# Shaping a nanobody against a DUF3781 protein

The starting design is a nanobody of 123 residues that has no settled position on its target, a DUF3781 domain-containing protein from Lactobacillaceae. Every structure and outcome here is computed, with a model's rating of the interface standing in for a laboratory measurement.

Target sequence, possibly one domain of the protein: MPANPELLASIKNQVCYTDLVYQRVNKKLKVDFSRSEIEKLVQDILSDDQTTVEKQGKNYYVSGLAYSTRLTINSFNFRLIAADRL

Starting nanobody: EVQLVESGGGLVKPGGSLRLSCAASGRTSFLFAMAWFRQAPGKEREFVSAIERNGKTYYADSVKGRFTISRDNAKNSLYLQMNSLRAEDTAVYYCAATHSIEWSDSESSFPYWGQGTLVTVSS

Computed backbone of the complex, before any changes:
């Protein structure tokens, strides 16, 4: 289980959001978070000691085990694509 | 990390009421579930009640209708209103919390615990 703290820090600094992703996150995780809460959640996952990252194709797949949440982030433009339950 | 501190325990007569509080500090923005457990002398720790961030509540059968759990997400606080107290409610009450959206009434679901607050129900 390779943690890659340099890559996670890079993603943390660059991640960005489209208007539609917030609704998708709430729907996929079955939660009711505000936009600012979703952005904070993403930052917290990317900062957590148990979080791992894997690049597969065009995307980073970030596994936030403490949060039971996986993030999918485009590796070219750093847009959050999805959040899924682990 | 998350720190939890319970307060509000004490001595109360049967039929009385008591309100417990738990203050959370540290990485608290996404404590998805918060819960109360209790441990009577010589017994295993048991689930009492839990509440999810969206307000959905869960109760052990032994406390339904008598206890009310609540949380204040802005203050990062958890509460347990205990009414119609009985001698068998005597225990140390613990606050517990998790970030995980996957949890159960098992204590193994909760990585963060407070130190406990003693509730004694006695004549």
């Amino acid at each position: 289980m390779p943690a890659n703290p340099e890559l996670l820090a890079s993603i943390k600094n660059q991640v960005c959001y489209t208007d539609l992703v917030y609704q998708r996150v709430n729907k996929k995780l079955k939660v009711d978070f505000s936009r600012s809460e979703i952005e904070k959640l993403v930052q917290d996952i990317l900062s957590d000691d148990q979080t791992t990252v894997e690049k597969q194709g065009k995307n980073y797949y970030v596994s936030g085990l403490a949060y039971s949440t996986r993030l999918t982030i485009n590796s070219f433009n750093f847009r959050l694509i999805a959040a899924d339950r682990l | 990390e998350v720190q939890l501190v319970e307060s509000g325990g004490g001595l109360v007569k049967p039929g009385g009421s008591l309100r417990l509080s738990c203050a959370a500090s540290g990485r608290t923005s996404f404590l998805f579930a918060m819960a109360w457990f209790r441990q009577a002398p010589g017994k295993e720790r048991e689930f009492v009640s839990a509440i999810e961030r969206n307000g959905k509540t869960y109760y052990a059968d032994s406390v339904k209708g008598r206890f009310t759990i609540s949380r204040d997400n802005a203050k990062n606080s958890l509460y347990l209103q205990m009414n119609s107290l009985r001698a068998e409610d005597t225990a140390v009450y613990y606050c517990a919390a998790t970030h995980s959206i996957e949890w159960s009434d098992s204590e193994s679901s909760f990585p963060y615990w407070g130190q406990g607050t003693l509730v004694t129900v006695s004549s």

Residues are numbered sequentially along each chain, not by an antibody scheme. Each variant is made from the best design so far, called the reference, and compared with it.

## 1. What does S100V do?

Binder S100 is a small polar residue in CDR3, the third binding loop, with no reliable contacts. What happens when a branched, nonpolar valine replaces it?

Result: Predicted binding is weaker, and the start remains the reference. The placement is still uncertain, so contacts cannot explain the loss.

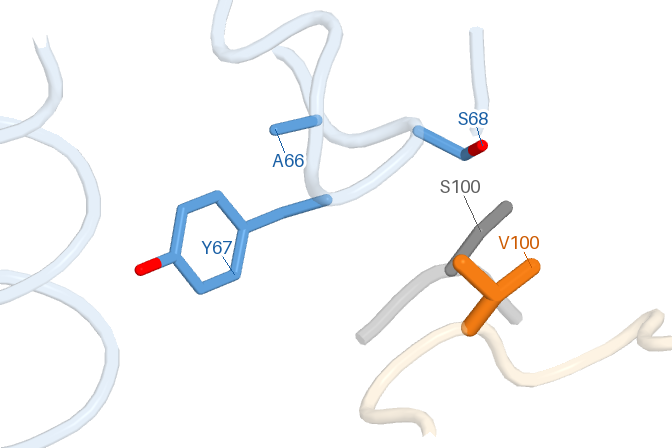
S100V near target A66, Y67 and S68, with the old side chain gray, the new one orange and target residues blue. Dashes in these pictures mark polar contacts in a single prediction; the text goes by what most predictions agree on, which may be fewer bonds.

## 2. How do H99Y and E102Q fare together?

Neither CDR3 residue has a known partner. What comes of enlarging the ring at 99 while removing the negative charge at 102?

Result: The variant is inferior by the score. It finds no definite binding position, and neither mutation can be singled out.

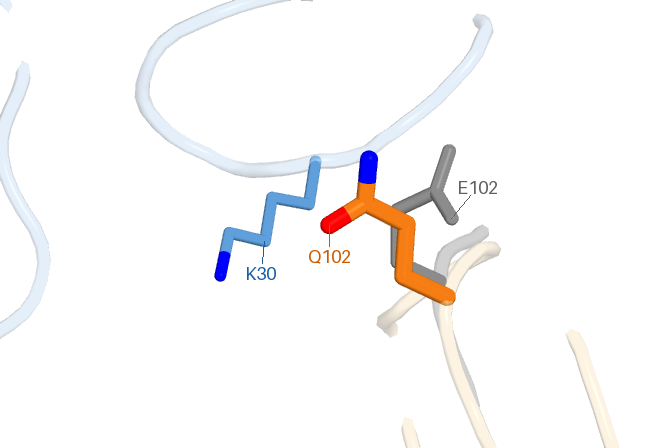
E102Q near target K30, with the old binder overlaid on the new pose.

## 3. What about H99L?

Binder H99 has a polar ring and no established contacts. How does an aliphatic leucine compare?

Result: By the model, this variant is less likely to bind. There is no trustworthy interface from which to read a reason.

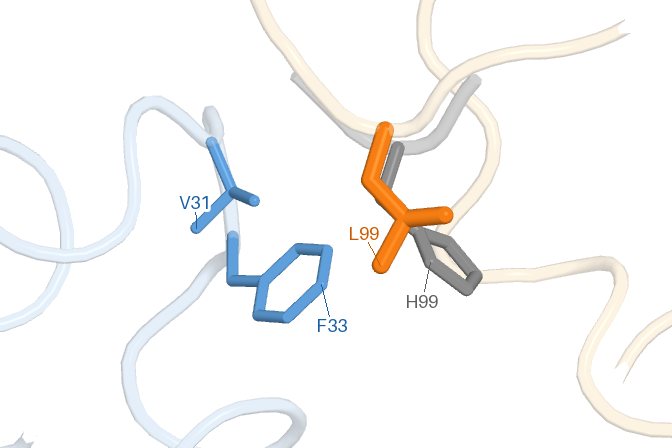
H99L near target V31 and F33, with the old binder overlaid on the new pose.

## 4. What if F32V accompanies H99L?

Binder F32, in CDR1, also lacks a defined partner. What follows when it shrinks to valine alongside the leucine at 99?

Result: Predicted binding is weaker than for the reference, and the pose remains unresolved. The smaller side chain at 32 does not rescue H99L.

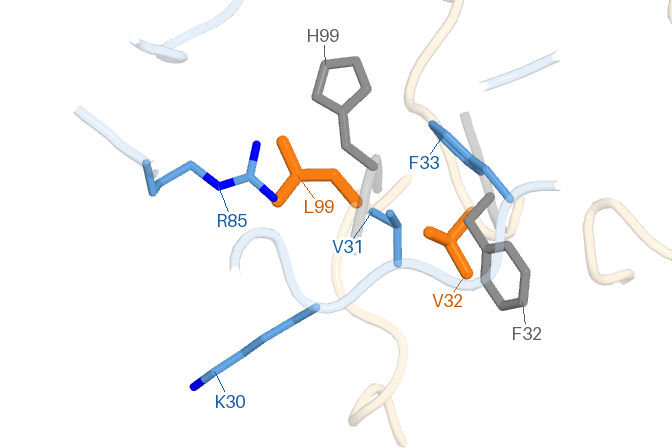
H99L and F32V near target K30, V31, F33 and R85, with the old binder overlaid on the new pose.

## 5. What does R27I change?

Binder R27 gives CDR1 a long, positively charged side chain with no assignable contact. How does a nonpolar isoleucine do instead?

Result: The two designs are about level by the score, and the reference stays. With neither firmly docked, this says little about the arginine's role in a formed interface.

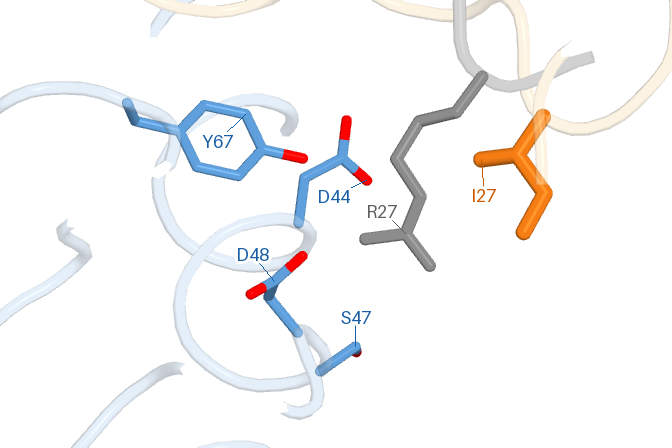
R27I near target D44, S47, D48 and Y67.

## 6. How do H99M and I101K compare?

Neither CDR3 residue has dependable contacts. What happens with a flexible methionine at 99 and a charged lysine at 101?

Result: The model makes this pair less likely to bind. The placement stays ambiguous, and either mutation could be responsible.

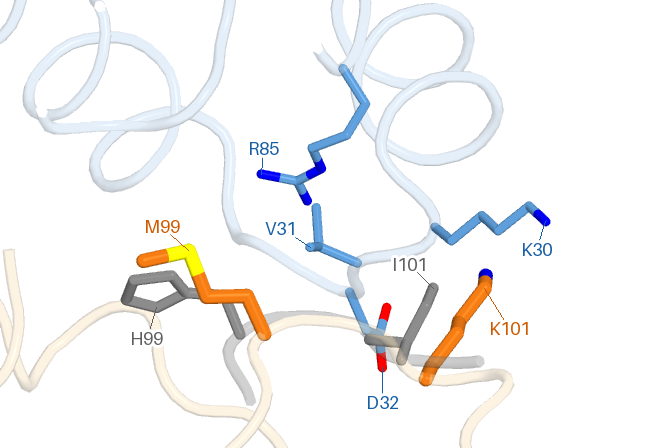
I101K and H99M near target K30, V31, D32 and R85, with the old binder overlaid on the new pose.

## 7. What comes of R27N with S100Y?

Binder R27 and S100 have no settled partners. What if the first becomes a neutral amide and the second a large aromatic?

Result: This variant is inferior by the score, with no reliable pose to show why.

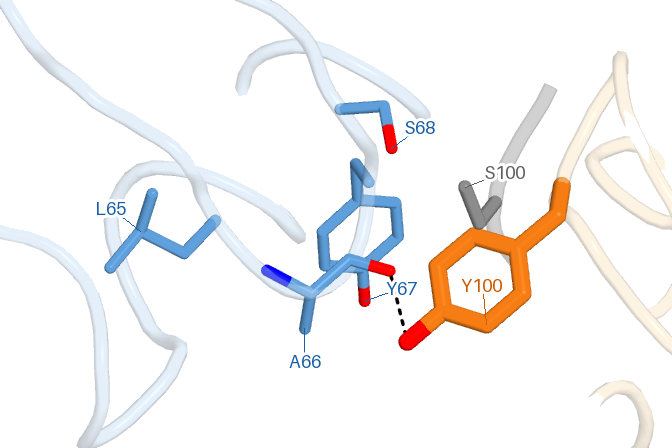
S100Y near target L65, A66, Y67 and S68.

## 8. What about F30M with S100Y?

Tyrosine at 100 now accompanies a change to CDR1's F30, whose contacts are likewise unknown. How does the pair fare with methionine replacing that ring?

Result: Weaker binding is predicted. The nanobody again has no clear position on the target.

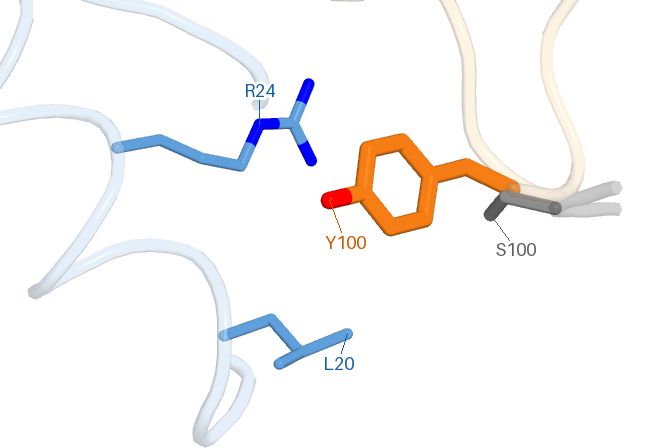
S100Y near target L20 and R24, with the old binder overlaid on the new pose.

## 9. And F30I with S100Y?

The same two unplaced binder residues change. What does a stiffer, branched isoleucine at 30 do in this pairing?

Result: The variant is less likely to bind, by the model, and the start is still the reference. All three variants containing S100Y lose, which casts suspicion on the tyrosine, but none isolates it or gives a dependable structure.

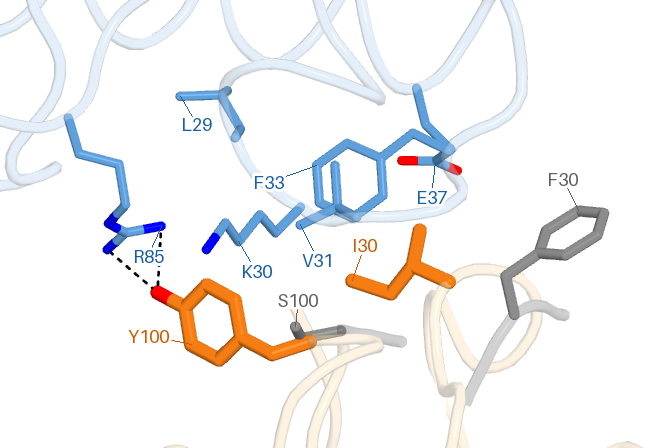
F30I and S100Y near target L29, K30, V31, F33, E37 and R85, with the old binder overlaid on the new pose.

## 10. What does I101W do?

Binder I101 is a hydrophobic CDR3 residue without established contacts. What happens when it becomes tryptophan, whose broad ring system carries a hydrogen-bond donor?

Result: Predicted binding is far stronger, and this variant becomes the reference. The nanobody now takes a definite pose. Its W101 lies against target V31, F33, S68 and R85 and makes hydrogen bonds to S68, T69 and the backbone of Y67 and S68. Its own backbone also bonds to S68. The indole probably anchors the loop by covering a nonpolar patch while meeting polar groups at its edge.

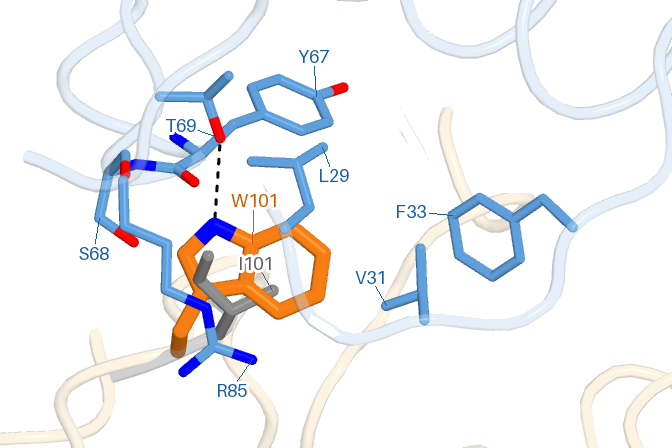
I101W among target L29, V31, F33, Y67, S68, T69 and R85.

## 11. How does H99K fare?

In the new reference, binder H99 rests against target A66 and Y67. What does a long, positively charged lysine do there?

Result: The variant is far inferior by the score and is dropped. The defined pose disappears. Histidine's compact ring may fit this uncharged spot in a way lysine cannot, which agrees with the earlier losses of variants carrying tyrosine, leucine or methionine here.

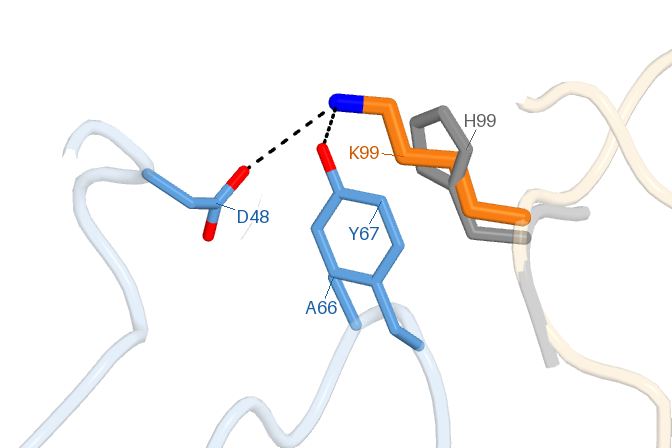
H99K near target D48, A66 and Y67.

## 12. What follows from F32M and R53Y?

Binder F32 makes no consistent contact, while R53 in CDR2 forms a salt bridge with target E37. What happens when they become methionine and tyrosine?

Result: The model finds binding more likely, and both mutations enter the reference. Binder Y53 packs against target F33, which M32 just grazes. The salt bridge is gone, as are binder R27's packing against target D44 and W101's bond to the target S68 backbone. Covering target F33 may outweigh these losses, though the credit cannot be divided between the mutations.

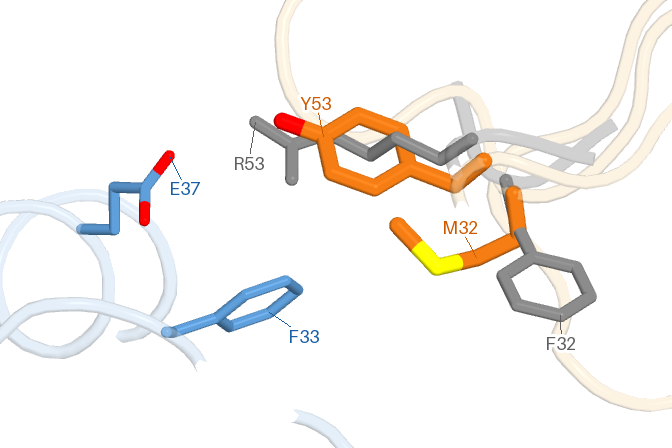
R53Y and F32M near target F33 and E37.

## 13. What does S100V do in this setting?

Binder S100 now forms a hydrogen bond with target S68. How does valine compare once the nanobody is docked?

Result: Predicted binding is much weaker, so serine stays. V100 touches target S68 but has no hydroxyl to bond with it, and the return of W101's bond to the S68 backbone does not compensate. A need for a small polar side chain would fit every valine and tyrosine variant at this position.

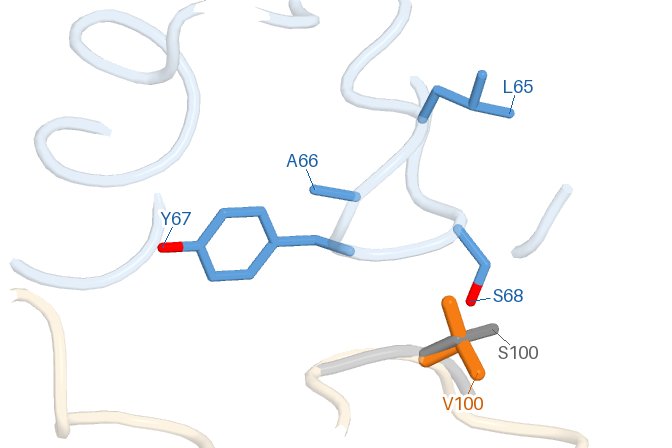
S100V near target L65, A66, Y67 and S68.

## 14. What about R27I with S29W?

Binder R27 lies against target S47 and forms a salt bridge with D48, while binder S29 only brushes target K40, D44 and Y67. What comes of making both CDR1 positions hydrophobic?

Result: By the model, binding is far less likely, and the reference stands. The pose becomes uncertain again. Losing the charge pair, crowding the loop with tryptophan, or both could be the cause.

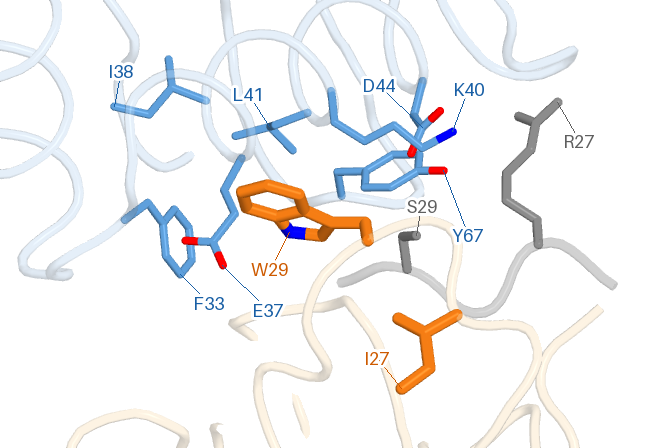
S29W and R27I near target F33, E37, I38, K40, L41, D44 and Y67.

## 15. How does R27Y compare?

This time only binder R27 changes. What does tyrosine do in place of the arginine that meets target S47 and D48?

Result: The variant is inferior by the score, and arginine is kept. Y27 loses both contacts and makes only a glancing one with target Y67. In the docked nanobody, this acidic edge of the target seems to favor a positive charge.

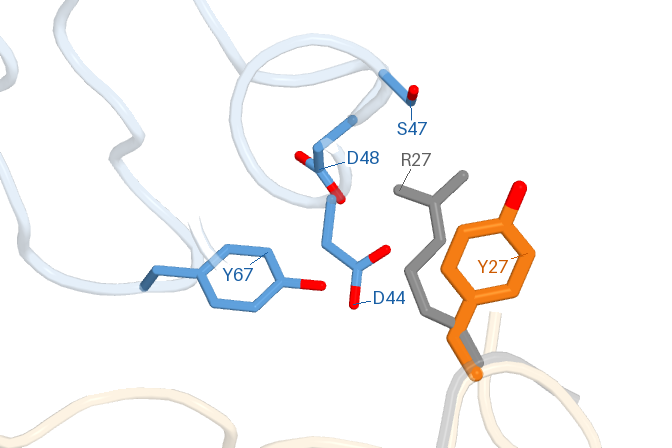
R27Y near target D44, S47, D48 and Y67.

## 16. What do S29G and W101I do together?

Binder S29 lightly touches target K40, D44 and Y67. Binder W101 packs against target L29, V31, F33, S68 and R85, with hydrogen bonds to Y67, S68 and T69. What happens when 29 loses its side chain and 101 returns to isoleucine?

Result: Predicted binding is stronger, and the variant becomes the reference. The backbone of binder G29 bonds to target Y67. Binder I101 keeps the packing against V31, S68 and R85 and makes a backbone-to-backbone hydrogen bond with Y67. Elsewhere, binder F30 gains packing and a backbone hydrogen bond with target D44, and M32 settles against target F33 as Y53 leaves it.

Glycine may let CDR1 sit closer, although neither mutation is tested alone here. The tryptophan that first brought a defined pose is dispensable in this setting.

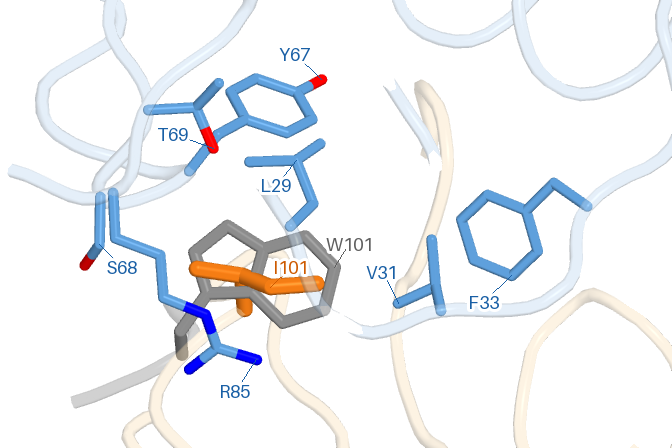
W101I among target L29, V31, F33, Y67, S68, T69 and R85.

## What does this target want from a binder?

The best design is variant 16, with far stronger predicted binding than the start and a confidently modelled interface. Its net mutations are S29G, F32M and R53Y.

Final nanobody: EVQLVESGGGLVKPGGSLRLSCAASGRTGFLMAMAWFRQAPGKEREFVSAIEYNGKTYYADSVKGRFTISRDNAKNSLYLQMNSLRAEDTAVYYCAATHSIEWSDSESSFPYWGQGTLVTVSS

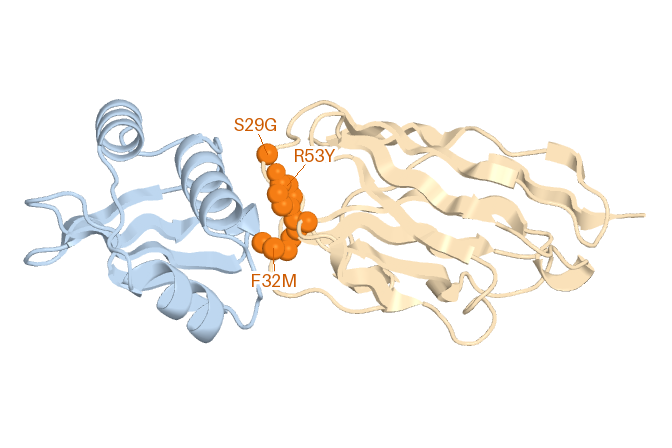
The whole final complex, with the target pale blue, the binder pale orange and side chains that differ from the start as orange spheres.

The predictions favor nonpolar cover for the target's V31, F33 and L41. Binder F30 and M32 share F33 and L41, while I101 covers V31. Position 101 accepts tryptophan or, in the final surroundings, isoleucine. From CDR2, Y53 rests on target E37, and N54 touches F33 and bonds to the D32 backbone.

Along target A66 to S68, they favor a close fit with hydrogen bonds: a compact histidine at binder 99, a small hydroxyl-bearing serine at 100, and backbone bonds from G29, S100 and I101. Complementary charges complete the interface, with binder R27 pairing with target D48 and D49, and binder E102 with target R85, although E102 is never varied alone.

The predictions argue against replacing H99, putting valine or tyrosine at 100, or removing the charge at 27 once it has a partner. Bulk at 29, lysine at 101 and loss of the F30 ring are also suspect, though that evidence, like the evidence on tyrosine at 100, comes only from paired mutations.